Q: A phenylalanine on a helix of the target sits among side chains from two of the binder's helices. The target is the ABC transporter domain of PotA, the spermidine/putrescine import ATP-binding protein of Pseudomonas fluorescens, and the design is a 68-residue minibinder.

Target sequence: VSIRSVRKVYGDPHSGPVALKNIDLDIRDNEFFTLLGPSGCGKTTLLRMIAGFEFPTQGEILLYGENIADRPPFERPVNTVFQHYALFPHMTLAENLAFGLESRPMGQVLSKAQIDERVREMLALVQMERFAARKPNQLSGGQQQRIALARALAPHPKVLLLDEPLSALDLKLRQAMREELKAIQAKTGITFIFVTHDQEEALTLSDRIAVLSEGEVQQVGRPEEIYEQPRNRFVADFI

Starting binder: DYERVFRDYSVEQRLVLINDISRAGVLDLREVRRVLRRFARLRSRGRLPAAYVRRILVRFLRAYEAAQ

The two are predicted to dock like this:
Amino acid sequence: VSIRSVRKVYGDPHSGPVALKNIDLDIRDNEFFTLLGPSGCGKTTLLRMIAGFEFPTQGEILLYGENIADRPPFERPVNTVFQHYALFPHMTLAENLAFGLESRPMGQVLSKAQIDERVREMLALVQMERFAARKPNQLSGGQQQRIALARALAPHPKVLLLDEPLSALDLKLRQAMREELKAIQAKTGITFIFVTHDQEEALTLSDRIAVLSEGEVQQVGRPEEIYEQPRNRFVADFI
Amino acid sequence: DYERVFRDYSVEQRLVLINDISRAGVLDLREVRRVLRRFARLRSRGRLPAAYVRRILVRFLRAYEAAQ
Repeated sequence: VSIRSVRKVYGDPHSGPVALKNIDLDIRDNEFFTLLGPSGCGKTTLLRMIAGFEFPTQGEILLYGENIADRPPFERPVNTVFQHYALFPHMTLAENLAFGLESRPMGQVLSKAQIDERVREMLALVQMERFAARKPNQLSGGQQQRIALARALAPHPKVLLLDEPLSALDLKLRQAMREELKAIQAKTGITFIFVTHDQEEALTLSDRIAVLSEGEVQQVGRPEEIYEQPRNRFVADFI
Repeated sequence: DYERVFRDYSVEQRLVLINDISRAGVLDLREVRRVLRRFARLRSRGRLPAAYVRRILVRFLRAYEAAQ
């Protein structure tokens, strides 16, 4: 994913609040990439624009060399997991994972057997095989997060966006889920774009981190580089 | 009843589910594109009502189920 001179202004383009000033960023294939910053820094706005739920005011967003900035979300090879997980509460876990696999307008129609196999694969990936017939309200927050992740991975996206996915979990569960997220990214080879304000999550999970503040990228680098060689006082103080 | 089922979902949760239904491919894609572009424009202006997003989610889910 390449972010090319992206600007976002809400309301009046000339006088409205500027959420992103001029963002240039390259995110590699098969990378666990983290957007780190305080509330209001622009990280969630950038994530929404990659997902297609927001339009940039200026600039381009490229995926595999193609500008996707004006494509609707359902045409992007991108799925999103938000802080509050989005499952169909009236469907079982198996039904949630199968949803959307039953009709594939982009030319891939899966048989019933192929869908069932994919559902089993996804349940196994997140260690939830025994709970296929349960509904979301029968699960803990950590179990719901696992299913939301599995559901987002089921259609084979190129990019998974994670918007503060651990922030609603207690500290003990949060630490366990960090390890699981890293392992799943390594197993799937999918590009993860992880949005957080938590420095420990960024430093422990990421291949690279972009530190954002006030709609600008302050530094991009490996965790050890960000921690040991902060480029400016903001990064040094924030970390 | 679907209104009640999704009442406590955030706008973000509703948008994810709307997108998932749209990918299922049983809806008129021109209408879906128009609605999602309208959502993005309204959000850019700070005017995307949560109730509107919920009504669209319910409408899309009912249309999906009718096509099954």

How does the binder meet that phenylalanine?

A: It is target F74, flanked by binder helices 2 and 3. Helix 2 also runs past target F53, F82, F88 and F99, while helix 1 lies against target P89 and H90. Nothing here comes from an experiment: the structures and all effects on binding are computed. Each round alters the parent sequence, meaning the best binder so far.

Q: What do E12D and I21V do in the first round?

A: Together they are predicted to strengthen binding, and both enter the parent sequence. In helix 2, D12 keeps the glutamate's salt bridge to target R48 and its contact with F82. V21 still touches target F99 but no longer F88. A shorter acid may form the same bridge with less flexibility to lose, though neither change can be credited alone.

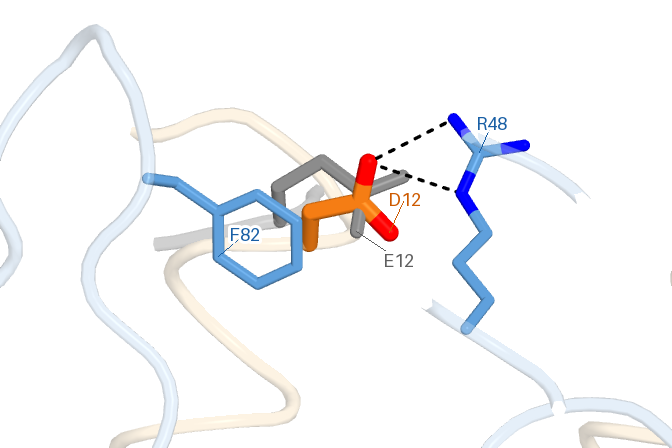
E12D beside target R48 and F82, with the old side chain gray, the new one orange and target residues blue. Only one of the repeated predictions is pictured each time, with dashes for its possible hydrogen bonds; the discussion ignores those that don't recur across predictions.

Q: And V32F with R37P, in helix 3?

A: Predicted affinity falls, so the parent sequence stays. V32 rests against target F74, whereas F32 finds no lasting partner. Position 37 trades target F55 for P72, and binder L29 and L36 lose F74 too. Proline lacks the amide hydrogen a helix needs, so it may distort this stretch.

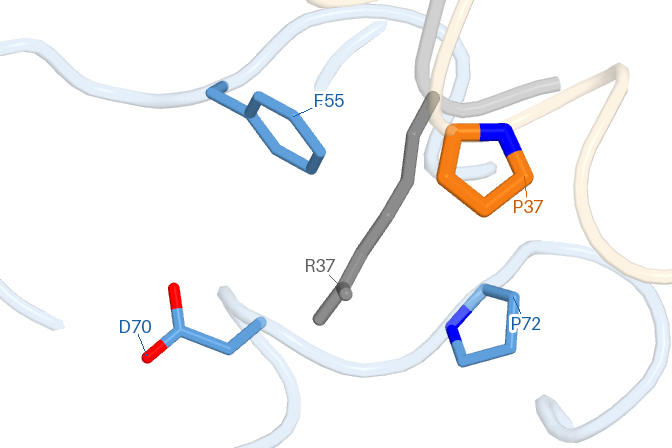
R37P with target F55, D70 and P72.

Q: What about A24E and L29V?

A: They are expected to hurt badly and are dropped. In the parent sequence, A24 of helix 2 just grazes target E102, and L29 of helix 3 leans on target F74. A new acid near E102 could be repelled, but the variant cannot be placed reliably, so the cause stays open.

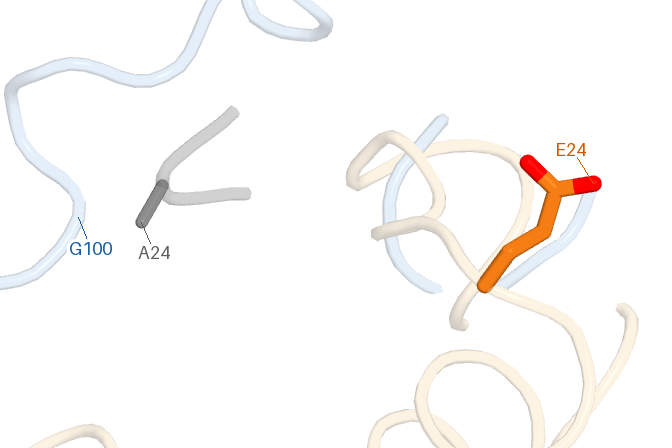
A24E near target G100, with the variant laid onto the earlier pose.

Q: How do Y2F and L15V fare?

A: Predicted binding weakens sharply, and neither is kept. Y2 in helix 1 touches and hydrogen-bonds to target H90, while L15 in helix 2 meets target F53. Phenylalanine lacks the hydroxyl and valine has less reach. Either might matter, but no dependable bound structure emerges to tell.

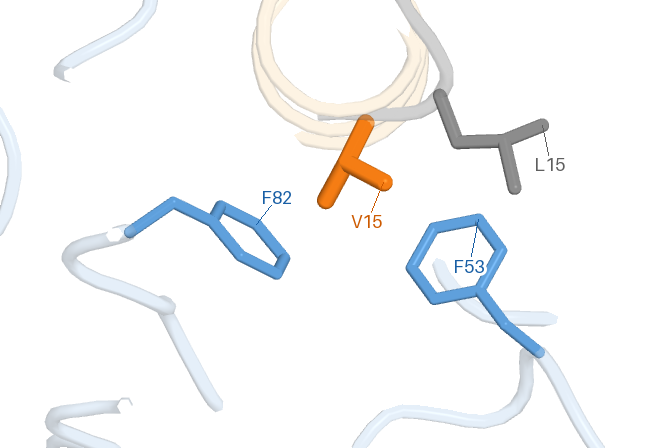
L15V with target F53 and F82.

Q: Suppose helix 3 takes R37H and A40W?

A: Predicted affinity drops steeply, and the pair is discarded. Both original residues touch target F55. H37 makes no stable contact, and W40 lies against target F53, P72 and P73 instead. Binder N19, R33 and L36 each lose contact with one of those same residues, suggesting that the large ring displaces its neighbors.

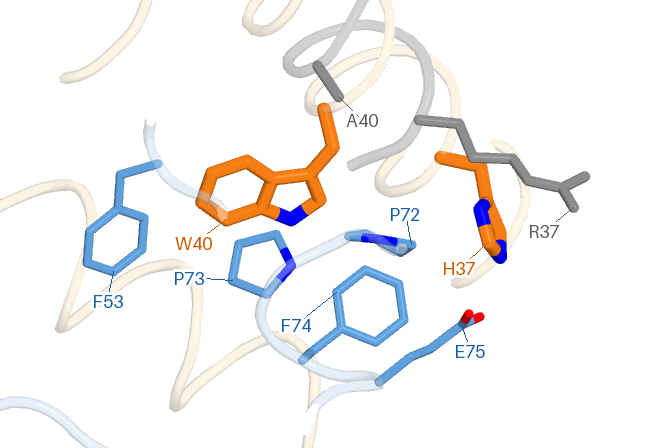
A40W and R37H with target F53, P72, P73, F74 and E75, the old binder laid onto the new pose.

Q: What does R23F do by itself?

A: It is predicted to weaken binding, so R23 stays. From helix 2, the arginine hydrogen-bonds to target N79 and the backbone of P73, R76 and V78. Phenylalanine keeps the contact with target F74 and the backbone bond to S103, and adds G100 and P105. Its ring cannot donate hydrogen bonds, and the added packing apparently fails to repay the lost network.

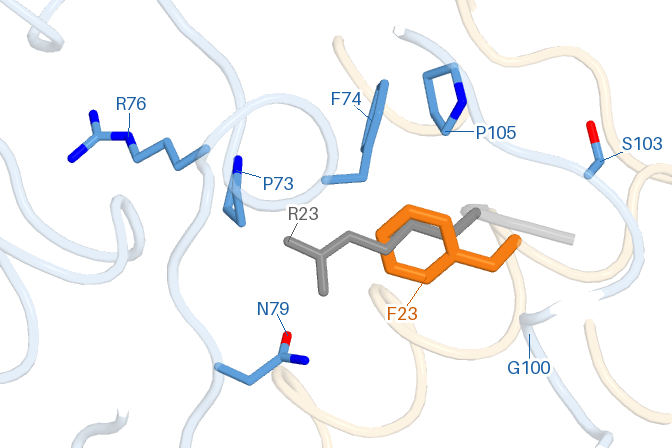
R23F with target P73, F74, R76, N79, G100, S103 and P105.

Q: What happens with V5L and D12E?

A: The pair is expected to hurt and is set aside. In helix 1, L5 extends valine's contact with target P89 to H90, while binder Y2 loses its packing against H90. Binder R33 also leaves target F74. E12 meets target R48 and F82 just as aspartate does, so the contacts give no clear explanation.

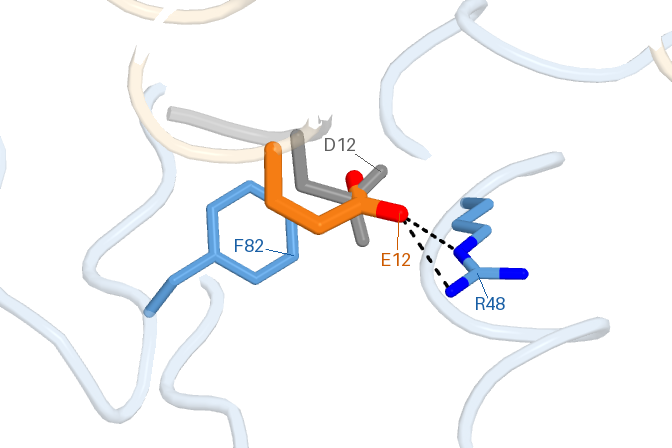
D12E beside target R48 and F82.

Q: And L17V with V32L?

A: These are predicted to weaken binding greatly and are not retained. L17 in helix 2 lies against target A86 and F88, and V32 against target F74. Shortening one could leave a gap and lengthening the other could crowd the fit, but the variant's position is too uncertain to say.

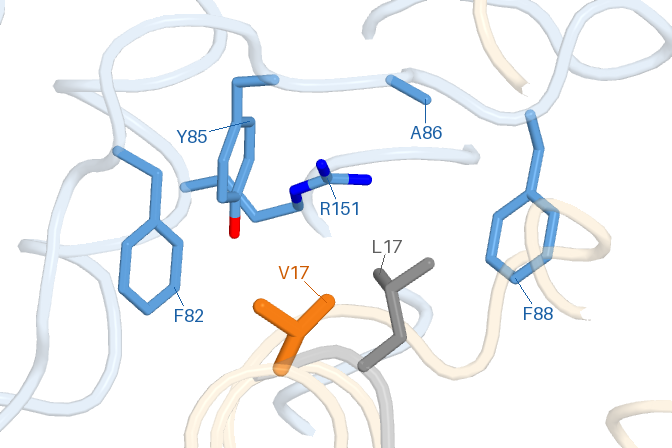
L17V with target F82, Y85, A86, F88 and R151.

Q: What if V5L is paired with N19T?

A: Predicted affinity rises, and both join the parent sequence. L5 again spans target P89 and H90. In helix 2, T19 keeps target P73 and F74 but gives up asparagine's contact with F53 and its hydrogen bond to the F74 backbone. Threonine's methyl group may suit these nonpolar rings. Since V5L appears in pairs with opposite outcomes, its partner seems to matter, and its own effect is unknown.

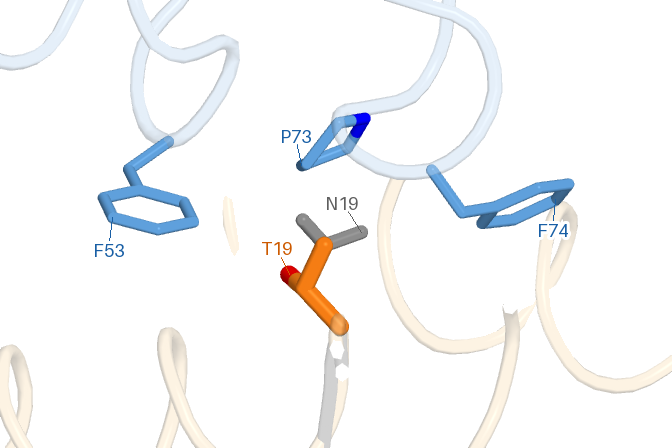
N19T with target F53, P73 and F74.

Q: How about A24I and L29F?

A: Predicted binding is far weaker, and the parent sequence stands. A24 makes a backbone hydrogen bond to target S103, whereas I24 touches target F99 without that bond. F29 moves from leucine's partner, target F74, to P105. The extra bulk may shift how both helices sit.

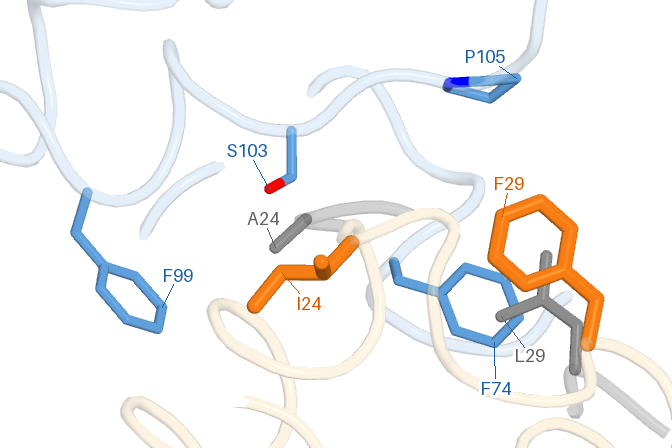
A24I and L29F with target F74, F99, S103 and P105.

Q: What comes of D12N and A24G?

A: A large fall in predicted affinity rules them out, and the model offers no trustworthy placement. Asparagine lacks the charge behind D12's salt bridge to target R48. Glycine could loosen helix 2 where A24 bonds to target S103. Both explanations are inferences.

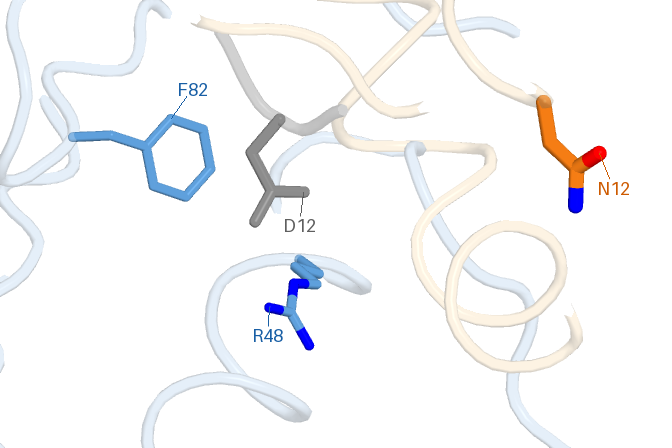
D12N beside target R48 and F82, with the variant laid onto the earlier pose.

Q: And S22A alone?

A: It is expected to help and is carried into the parent sequence. Both serine and alanine touch target F74 from helix 2, and binder R33 gains a hydrogen bond to the backbone of target D70. Alanine favors helices and puts no hydroxyl against the aromatic ring, which plausibly explains the gain.

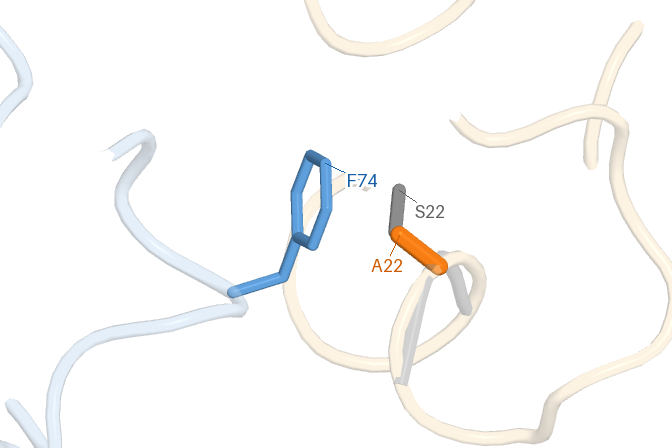
S22A beside target F74.

Q: What do A24N and V32M do?

A: They are predicted to weaken binding severely and are left behind. A24 touches target F99 and bonds to S103, V32 contacts target F74, and the variant has no reliable bound arrangement. Alanine may be both small enough and helix-friendly enough for position 24, which would fit the larger replacements as well as glycine. Each comes with another change, however.

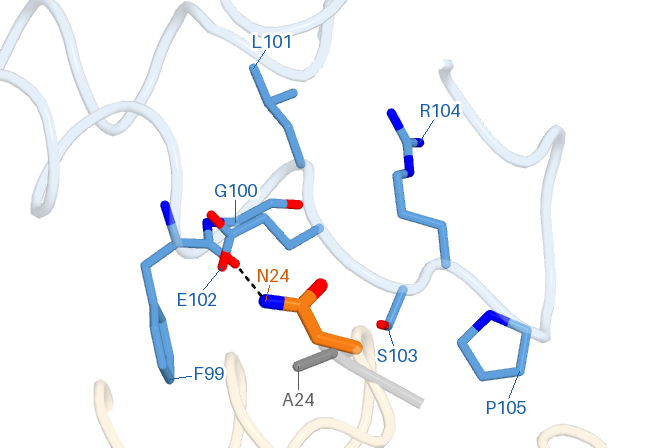
A24N with target F99, G100, L101, E102, S103, R104 and P105.

Q: What about A40E and R43N, in helix 3?

A: Predicted affinity falls a long way, so neither is adopted. E40 still touches target F55. N43 relieves arginine's like-charge approach to target R48, but reduces its salt bridge with E54 to a hydrogen bond. Binder R33, R37 and S44 also lose interactions with target D70, F55 and K8, respectively. Removing a positive charge and adding a negative one probably sits poorly near target E54.

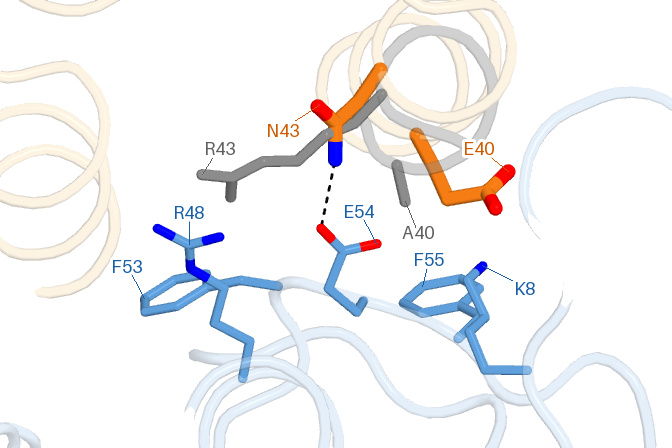
R43N and A40E with target K8, R48, F53, E54 and F55.

Q: And L17Y with S44A?

A: They are expected to hurt, leaving the parent sequence unchanged. Y17 keeps target A86 and F88, adds Y85 and hydrogen-bonds to the A86 backbone. Yet binder L5 loses target H90, F6 loses P89, and Y9 loses its bond to the L87 backbone. In helix 3, A44 retains the backbone bond to target G11 but loses serine's bond to K8. That loss, or tyrosine nudging helix 1, may outweigh the gains.

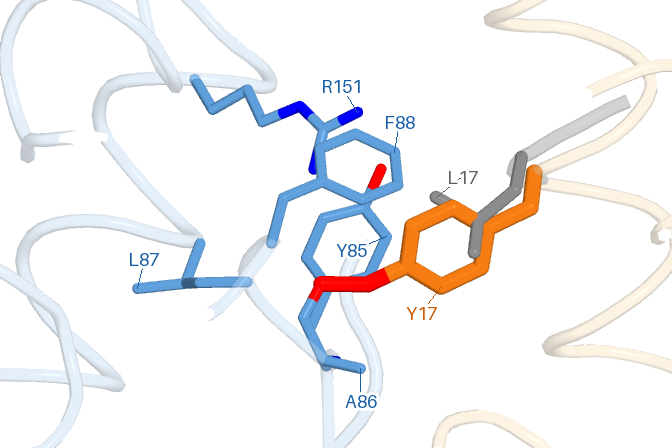
L17Y with target Y85, A86, L87, F88 and R151.

Q: Which design is best overall?

A: The one carrying V5L, E12D, N19T, I21V and S22A. It is predicted to bind far more strongly than the start, with a confidently modelled interface.

Final binder: DYERLFRDYSVDQRLVLITDVARAGVLDLREVRRVLRRFARLRSRGRLPAAYVRRILVRFLRAYEAAQ

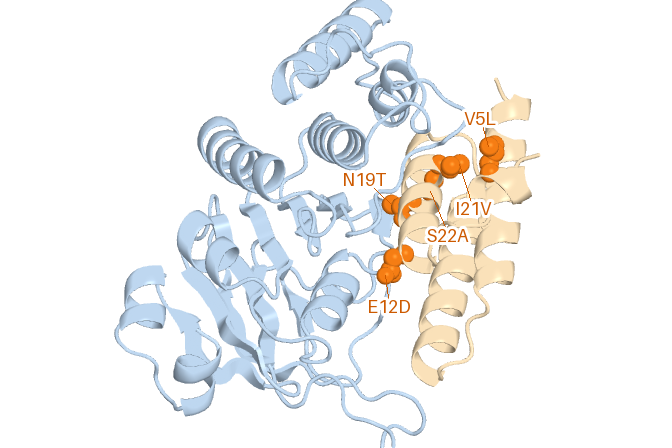
The final complex, with the target pale blue, the binder pale orange and side chains that differ from the start as orange spheres.

Q: What does this target want from a binder?

A: The predictions favor modestly sized, mostly nonpolar side chains against its aromatic rings. Binder T19, A22, L29, V32 and L36 gather around target F74. L15, V16, L17 and V21 cover target F53, F82, F88 and F99, while L5 and F6 meet P89. Alanine is favored at 24, by target F99 and S103, and at 40, by F55.

Polar groups belong where they have partners. Binder R23 bonds to the target backbone around P73 to V78, and Q13 to that of H84 and Y85. Binder D12, D20 and R43 pair with target R48, R151 and E54, respectively.

The clearest evidence, from single changes, favors arginine over phenylalanine at 23 and alanine over serine at 22. More tentatively, paired changes argue against replacing L17, A24, L29, V32 or A40, putting proline in helix 3, or neutralizing D12 or R43. Bulky rings that add contacts of their own while costing established ones are expected to hurt.